User: The target is bacterial peptide deformylase, which removes the formyl group from newly made proteins. Its sequence is: MIMEIRKIGDPILKIKAKKVEKIDEKVKNLVRDMIETMKFSNGVGLAAPQVGESLRIIVVDYEENPIAFINPEILEMDGEVLDYEGCLSVPGVEVPIKRAERIIFKAQDLQGRTKRYKAKGLLARVIQHEVDHLEGILILDRAVEESTLAEEK

The starting minibinder, 71 residues long, is: QARTLRERLADRFYSHQRQGKPFTSNDYLVALLQGPDTEADEALADRVHEFFDENDDDALTEEELRALLAQ

Folding the sequences together gives this model.
């Protein structure tokens, strides 16, 4: 099912999402619907608060491979890359944001198994972006000023 | 048609090799999470995970892949 994407101004985007305590059919159905919504909107990532669910669930699409992470937590960050990001919840806006080039994070899969993962580059950037949504952080909260961009180029 | 982790790793590796693309921890993550019922492959998953834990985003070589799959 395609879900409504909540936009900047909606209070749900500014609160800290709740931990998923049980991965049941409701959670699995939500993940399926989030993946459909992400693909329909031509997004490469989506967090549950963006579809009106204050839960710590993200989905990402890496090279046409949709992946879900439950209760994701970034454990380590390394490197720094400045690049532009947009957000489905802040339409028509792209802002420059510094993200770690490489991350180590843990998350549960849909079977509830917790594993530690490494990601880099674009995948790391998308995961960091979606985890920010779980903390109530939007891209406008992290944007680097244009004078800083000119100095770095 | 459900593929094993072994098959997913090999298929993704050789596809990347044909395109001149490196196989990195991102590709392992994709291969690992695209197969819901591969409990028989837990030992392989642990070996591949340990490899990337020890190597800071180094590209997997064909020799390394074959060693990992040979168990």
């Amino acid at each position: 099912m395609i879900m409504e994407i909540r936009k900047i101004g909606d209070p749900i985007l500014k609160i800290k999402a709740k931990k998923v305590e049980k991965i049941d059919e409701k959670v699995k159905n939500l993940v399926r619907d989030m993946i459909e919504t992400m693909k329909f909107s031509n997004g490469v990532g989506l967090a549950a608060p963006q579809v009106g669910e204050s839960l710590r669930i993200i989905v990402v699409d890496y090279e046409e491979n949709p992946i879900a992470f439950i209760n994701p937590e970034i454990l380590e960050m390394d490197g720094e890359v400045l690049d532009y990001e947009g957000c489905l919840s802040v339409p028509g806006v792209e802002v420059p944001i510094k993200r770690a080039e490489r991350i180590i994070f843990k998350a549960q899969d849909l079977q509830g198994r917790t594993k530690r993962y490494k990601a880099k580059g674009l995948l790391a950037r998308v995961i960091q972006h979606e985890v920010d949504h779980l903390e109530g952080i939007l891209i406008l909260d992290r944007a680097v000023e244009e004078s800083t961009l000119a100095e770095e180029k | 048609q459900a593929r094993t982790l072994r098959e997913r790793l090999a298929d993704r590796f050789y596809s990347h090799q044909r395109q001149g693309k490196p196989f990195t921890s991102n590709d392992y993550l994709v291969a690992l999470l695209q197969g819901p019922d591969t409990e028989a492959d837990e030992a392989l998953a642990d070996r591949v995970h340990e490899f990337f834990d020890e190597n800071d985003d180094d590209a997997l070589t064909e020799e390394e892949l074959r060693a990992l799959l040979a168990q």

Where does it sit?

Expert: Its second and third helices lie against the target's strands, where Tyr62 and Tyr117 offer aromatic surface and Lys115, Arg116, Lys118 and Lys120 form a basic stretch. Target Glu63 sits in a nearby loop. Every structure and binding effect here comes from computational prediction, not measurement.

User: Binder Thr24, in a loop, rests against target Lys120, and Val30, in helix 2, against target Tyr62 and Asn65. Rate Thr24 to Pro with Val30 to Ile as positive, negative or null for affinity.

Expert: Strongly negative, the prediction says. The mutant has no reliable placement on the target. Proline may distort the loop, or isoleucine may crowd its neighbours.

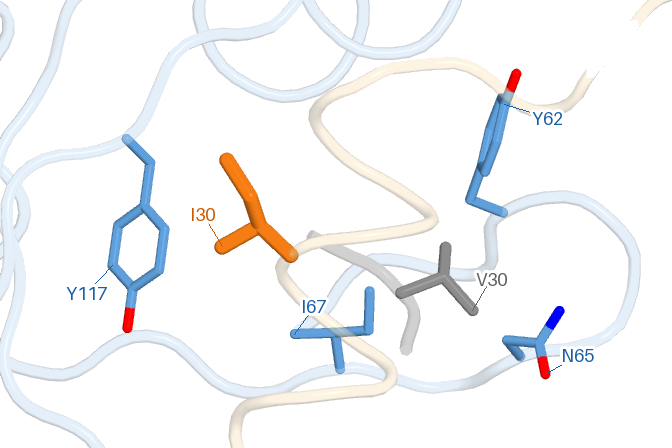
Val30 to Ile, overlaid on the parent's pose, with the old side chain gray, the new one orange, and target Tyr62, Asn65, Ile67 and Tyr117 blue. The close-ups each come from a single predicted structure, whose polar contacts are dashed; the description keeps to bonds found in a majority of the models.

User: Binder Asp27 lies near the like-charged target Glu63, and Phe52 makes a backbone hydrogen bond to target Lys118. True or false: Asp27 to Asn with Phe52 to Leu would boost affinity.

Expert: False; predicted affinity goes down. Leu52 keeps the backbone bond and Asn27 removes the repulsion, but binder Arg12 and Lys21 lose their salt bridges to Glu63, which may outweigh that relief.

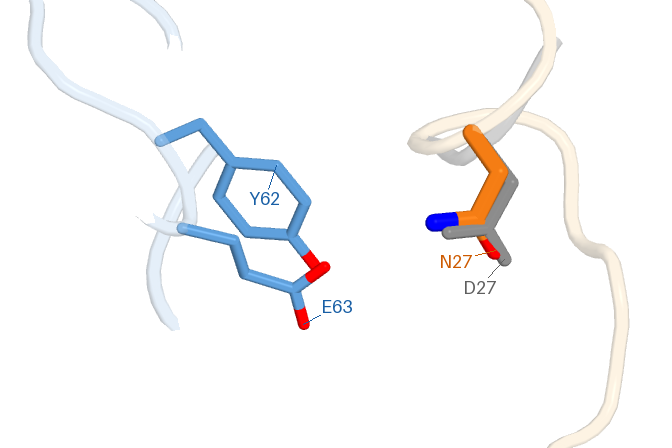
Asp27 to Asn beside target Tyr62 and Glu63.

User: Binder Asn26 touches target Leu123 and hydrogen-bonds to Tyr62 and the Lys120 backbone. Binder Asp53 pairs with target Arg116. What would you anticipate from Asn26 to Ser with Asp53 to Glu?

Expert: A steep decline in predicted binding, with no dependable pose. Serine may be too short to replace asparagine's contacts, though this pair doesn't isolate it.

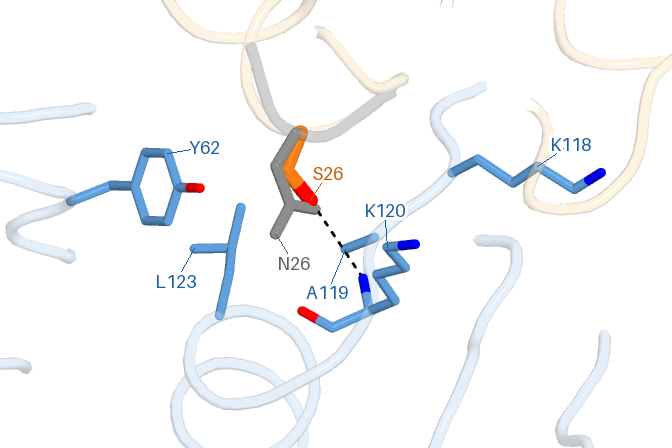
Asn26 to Ser near target Tyr62, Lys120 and Leu123.

User: Binder Leu29 nestles against target Phe69, Phe105 and Tyr117. Would Leu29 to Gln, with the Arg116 partner Asp53 to Tyr, bind better or worse than the parent sequence?

Expert: Much worse, as modelled, and no clear binding mode emerges. A polar amide among aromatic rings and a lost negative charge are both plausible causes.

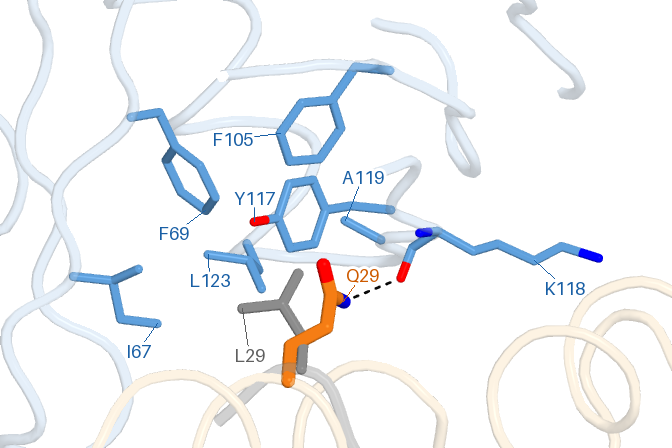
Leu29 to Gln among target Phe69, Phe105 and Tyr117.

User: Binder Arg12 bridges to target Glu63, while Thr24 meets target Lys120 and Leu29 the aromatic patch. Rate Arg12 to Glu, Thr24 to Val and Leu29 to Val together.

Expert: Very negative, by prediction. The pose becomes uncertain. Reversing the charge beside Glu63 could turn attraction into repulsion, but either valine may contribute.

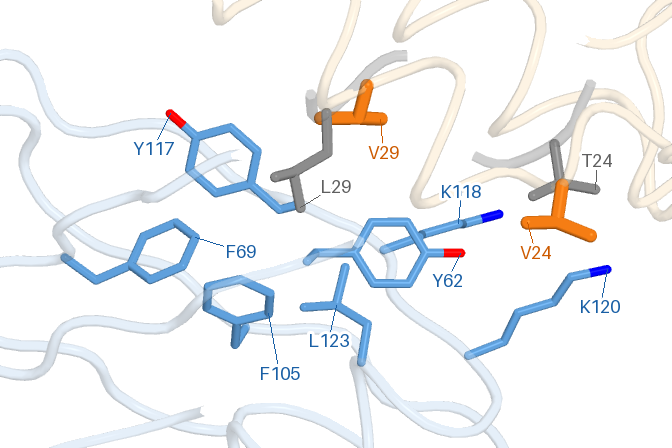
Leu29 to Val and Thr24 to Val, overlaid on the parent's pose, near target Phe69, Tyr117 and Lys120.

User: Binder Asn26 bonds to target Tyr62 and Lys120, whereas loop residue Asp37 has no steady partner. True or false: Asn26 to Lys with Asp37 to Gln would raise affinity.

Expert: False; computed affinity falls sharply, and the mutant finds no convincing position. A long, positive lysine probably fits poorly beside target Lys120.

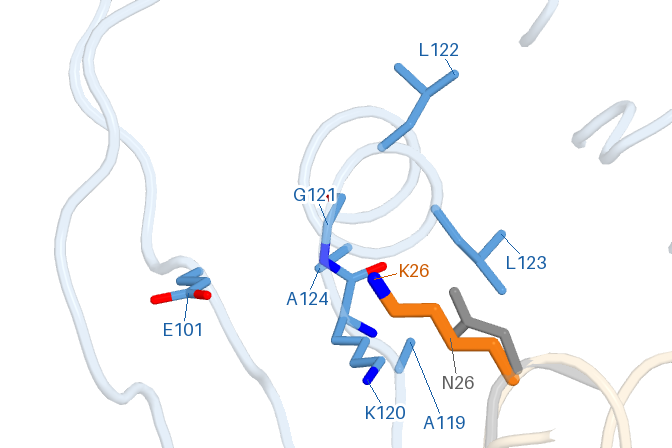
Asn26 to Lys, overlaid on the parent's pose, near target Glu101, Lys120 and Leu123.

User: In binder helix 3, His49 leans on target Arg116, and Asp53 forms a salt bridge with it. What would you expect from His49 to Ile with Asp53 to Glu?

Expert: A predicted improvement, so this becomes the parent sequence. Ile49 spans target Arg116, Tyr117 and Lys118, while Glu53 keeps the bridge and reaches target Ile104. The broader packing seems to outweigh binder Asn26 losing its hydrogen bond to Tyr62. Tolerance of Glu53 here also points toward Ser26 as the earlier problem.

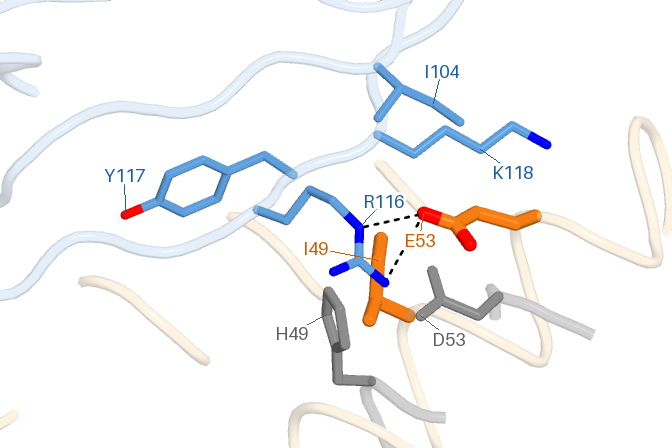
His49 to Ile and Asp53 to Glu with target Ile104, Arg116, Tyr117 and Lys118.

User: Binder Ser25 touches target Lys118, and Ile49 covers that same strand. Would Ser25 to Trp with Ile49 to Gln bind better or worse than the parent sequence?

Expert: Far worse in the prediction, with no trustworthy pose. Tryptophan may be too bulky, and glutamine may sacrifice nonpolar packing.

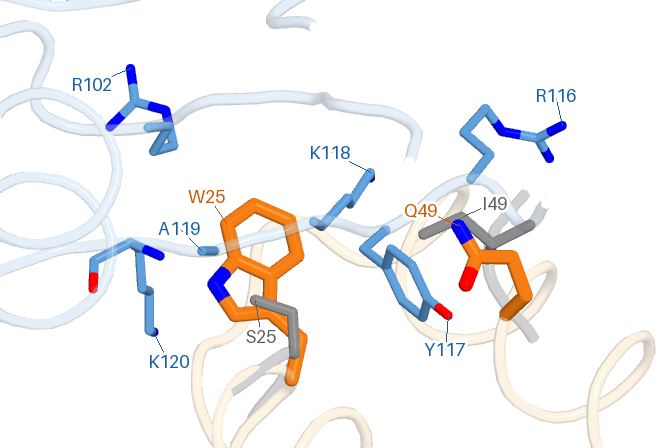
Ser25 to Trp and Ile49 to Gln along target Arg116 through Lys120.

User: In the binder's loops, Lys21 pairs with target Glu63 and Asn55 grazes target Lys118. How do you rate Lys21 to Ile with Asn55 to Leu?

Expert: Strongly negative for predicted affinity. Leu55 still only grazes Lys118, and Ile21 loses the salt bridge, a likely cause. Binder Ile49 also slips off target Tyr117 and Lys118, while binder Glu42 replaces Asp37 as the partner of target Lys115.

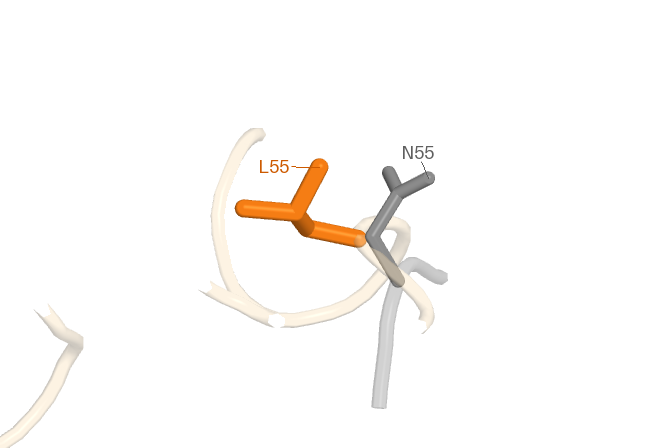
Asn55 to Leu, with no target residue close enough to draw.

User: Binder Asn26 bonds to the backbone of target Lys120, and Phe52 has its backbone bond to target Lys118. True or false: Asn26 to Val with Phe52 to Trp would strengthen binding.

Expert: False; modelled binding weakens greatly, and the placement is unresolved. Valine's side chain cannot hydrogen-bond, and tryptophan might disturb helix 3.

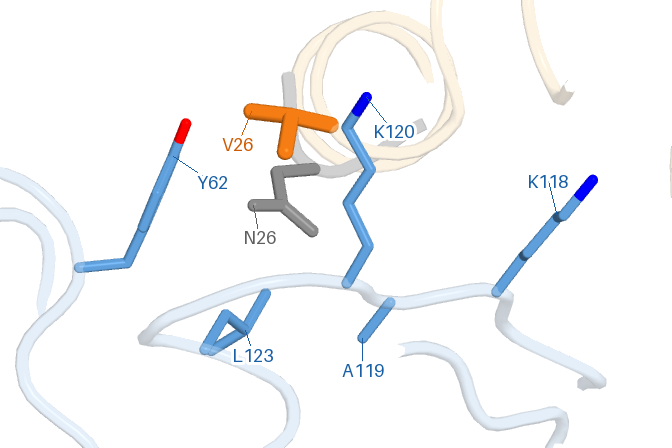
Asn26 to Val near target Tyr62, Lys120 and Leu123.

User: Binder Lys21 bridges to target Glu63, and Asp46, in helix 3, makes no lasting contact. What would you anticipate from Lys21 to Arg with Asp46 to Glu?

Expert: An improvement in computed binding, and both changes carry forward. Arg21 retains the bridge, Glu46 forms one with target Arg116, and binder Asp37 now touches target Arg113. Glutamate's extra carbon probably supplies the missing reach.

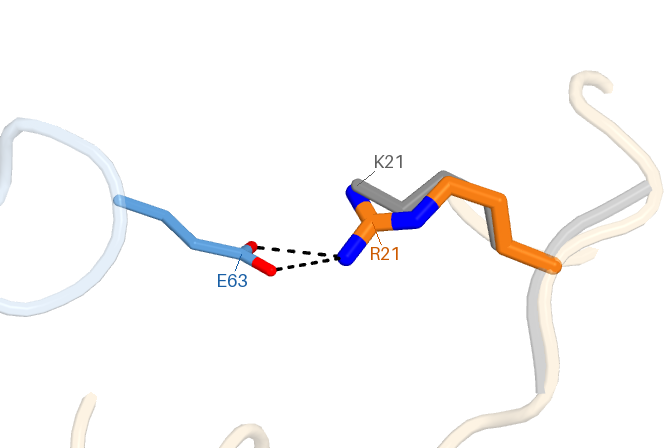
Lys21 to Arg beside target Glu63.

User: Binder Val30 contacts target Tyr62 and Asn65, and Leu32 contacts target Lys115 and Tyr117. Would Val30 to Thr with Leu32 to Tyr bind better or worse?

Expert: Much worse than the parent sequence, as predicted. Both positions keep their neighbours, binder Asp27 gains a hydrogen bond to target Tyr62, and binder Ile49 leaves target Lys118. Added polarity may hurt, but the contacts don't explain so large a drop.

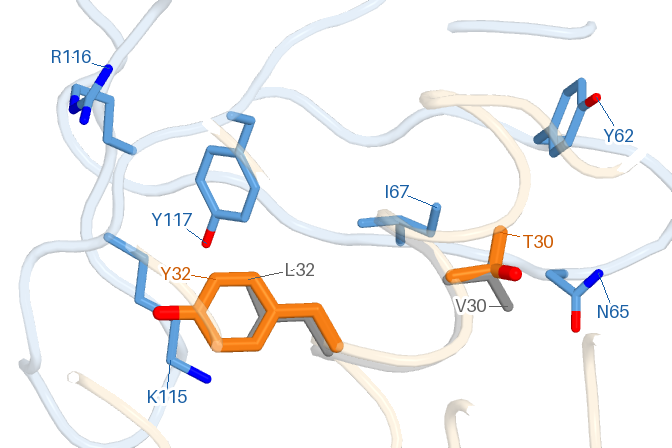
Val30 to Thr and Leu32 to Tyr with target Tyr62, Asn65, Lys115 and Tyr117.

User: Binder Ile49 covers target Arg116 through Lys118, Glu50 brushes target Arg116, and loop residue Asp58 pairs with target Lys120. Rate Ile49 to Thr, Glu50 to Met and Asp58 to Leu.

Expert: Negative, the prediction suggests. Thr49 hardly reaches Arg116, Met50 and Leu58 have no stable contacts, and binder Glu46 loses its bridge. Reduced packing and charge pairing probably both matter.

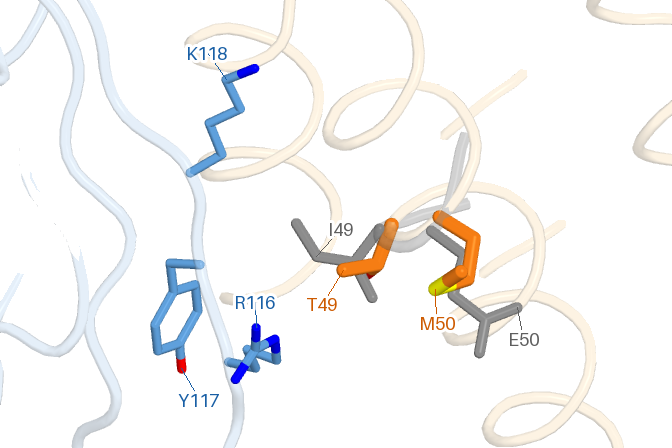
Ile49 to Thr and Glu50 to Met near target Arg116, Tyr117 and Lys118.

User: Binder Leu29 and Leu33 lie against target Ile67, Phe69 and Tyr117, with Leu29 also reaching Phe105. Binder Ala59, in a loop, has no steady contact. What would you expect from Leu29 to Ala, Leu33 to Ala and Ala59 to Val?

Expert: A predicted improvement, making this the parent sequence. Both alanines touch only Tyr117, and Val59 stays unengaged. Binder Leu32 gains a backbone hydrogen bond to target Lys115, although binder Arg8 now approaches that like charge. Smaller side chains may let helix 2 settle closer to the strand.

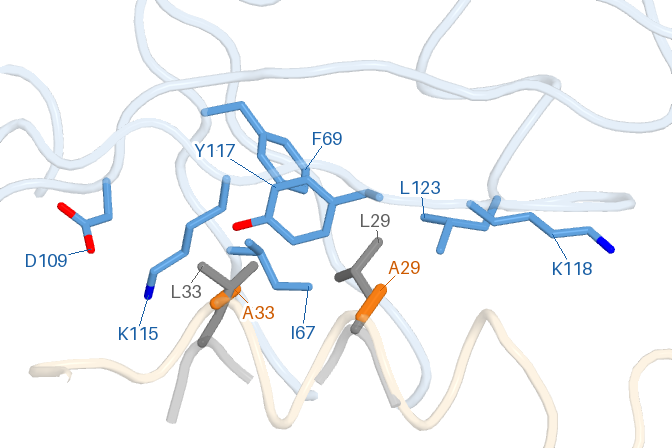
Leu29 to Ala and Leu33 to Ala near target Ile67, Phe69, Lys115 and Tyr117.

User: Binder Glu46 pairs with target Arg116, Glu50 skims it, and Asp58 pairs with target Lys118 and Lys120. Would Glu46 to Leu, Glu50 to Arg and Asp58 to Phe bind better or worse?

Expert: Far worse, as computed. Leu46 and Arg50 hold no contact, and Phe58 merely brushes Lys120. Stripping acids from opposite a basic surface is the likely cost.

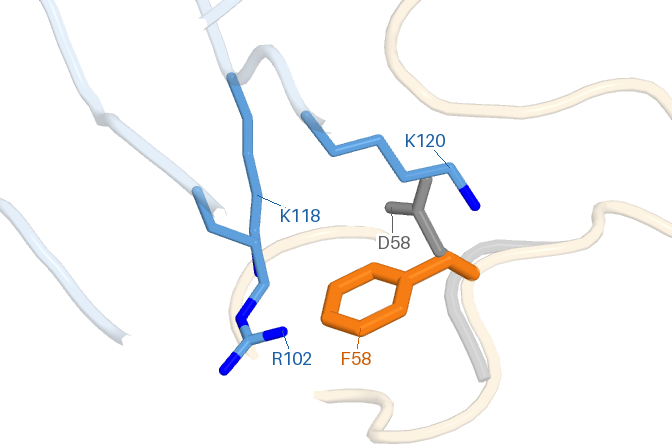
Asp58 to Phe near target Arg102, Lys118 and Lys120.

User: Take binder Glu46 and Glu50 again, one bridging target Arg116 and one skimming it. Rate Glu46 to Asp with Glu50 to Val.

Expert: Null, most likely; predicted affinity stays about level. Val50 still skims Arg116, while Asp46 loses the bridge. That bridge therefore seems dispensable, unless valine compensates, and may not explain the earlier gain.

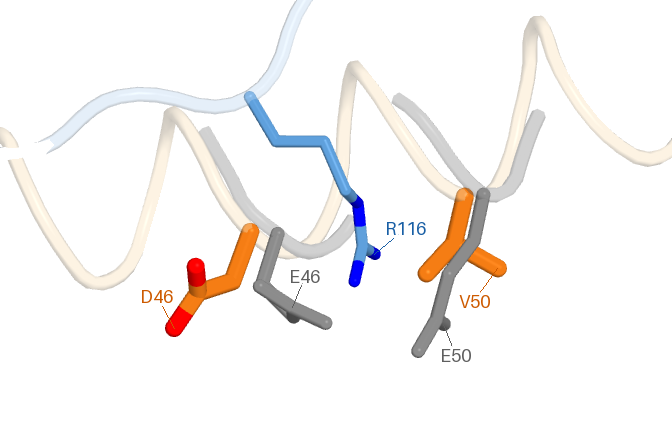
Glu46 to Asp and Glu50 to Val beside target Arg116.

User: Which design comes out best overall?

Expert: The one combining Lys21 to Arg, Leu29 to Ala, Leu33 to Ala, Asp46 to Glu, His49 to Ile, Asp53 to Glu and Ala59 to Val. It is predicted to bind far better than the start, with a confidently modelled interface.

Its sequence is: QARTLRERLADRFYSHQRQGRPFTSNDYAVALAQGPDTEADEALAERVIEFFEENDDDVLTEEELRALLAQ

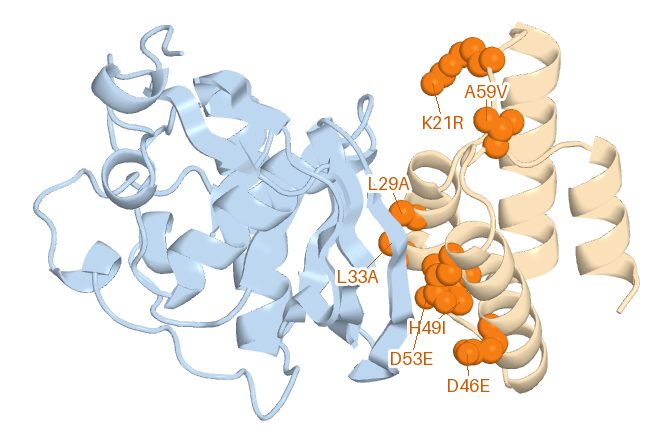
The final complex, with the target pale blue, the binder pale orange and side chains that differ from the start as orange spheres.

User: What does this target want from a binder?

Expert: The predictions favor compact nonpolar packing along the target strand from Lys115 to Lys120, bordered by acids. On the binder, that means isoleucine at 49, leucine at 32 and alanines at 29 and 33 around target Tyr117, with Glu53 and Asp58 meeting the basic side chains. They also favor Asn26 for its bond to the target backbone, Val30 against target Tyr62, and a positive residue at 21 facing target Glu63. Binder positions 46 and 50 look more forgiving.

They disfavor replacing Asn26, adding bulk at 25, putting polar residues at 29, 30 or 49, and removing the charge at 21 or 58. Because the changes come in groups, each single-position preference remains an inference.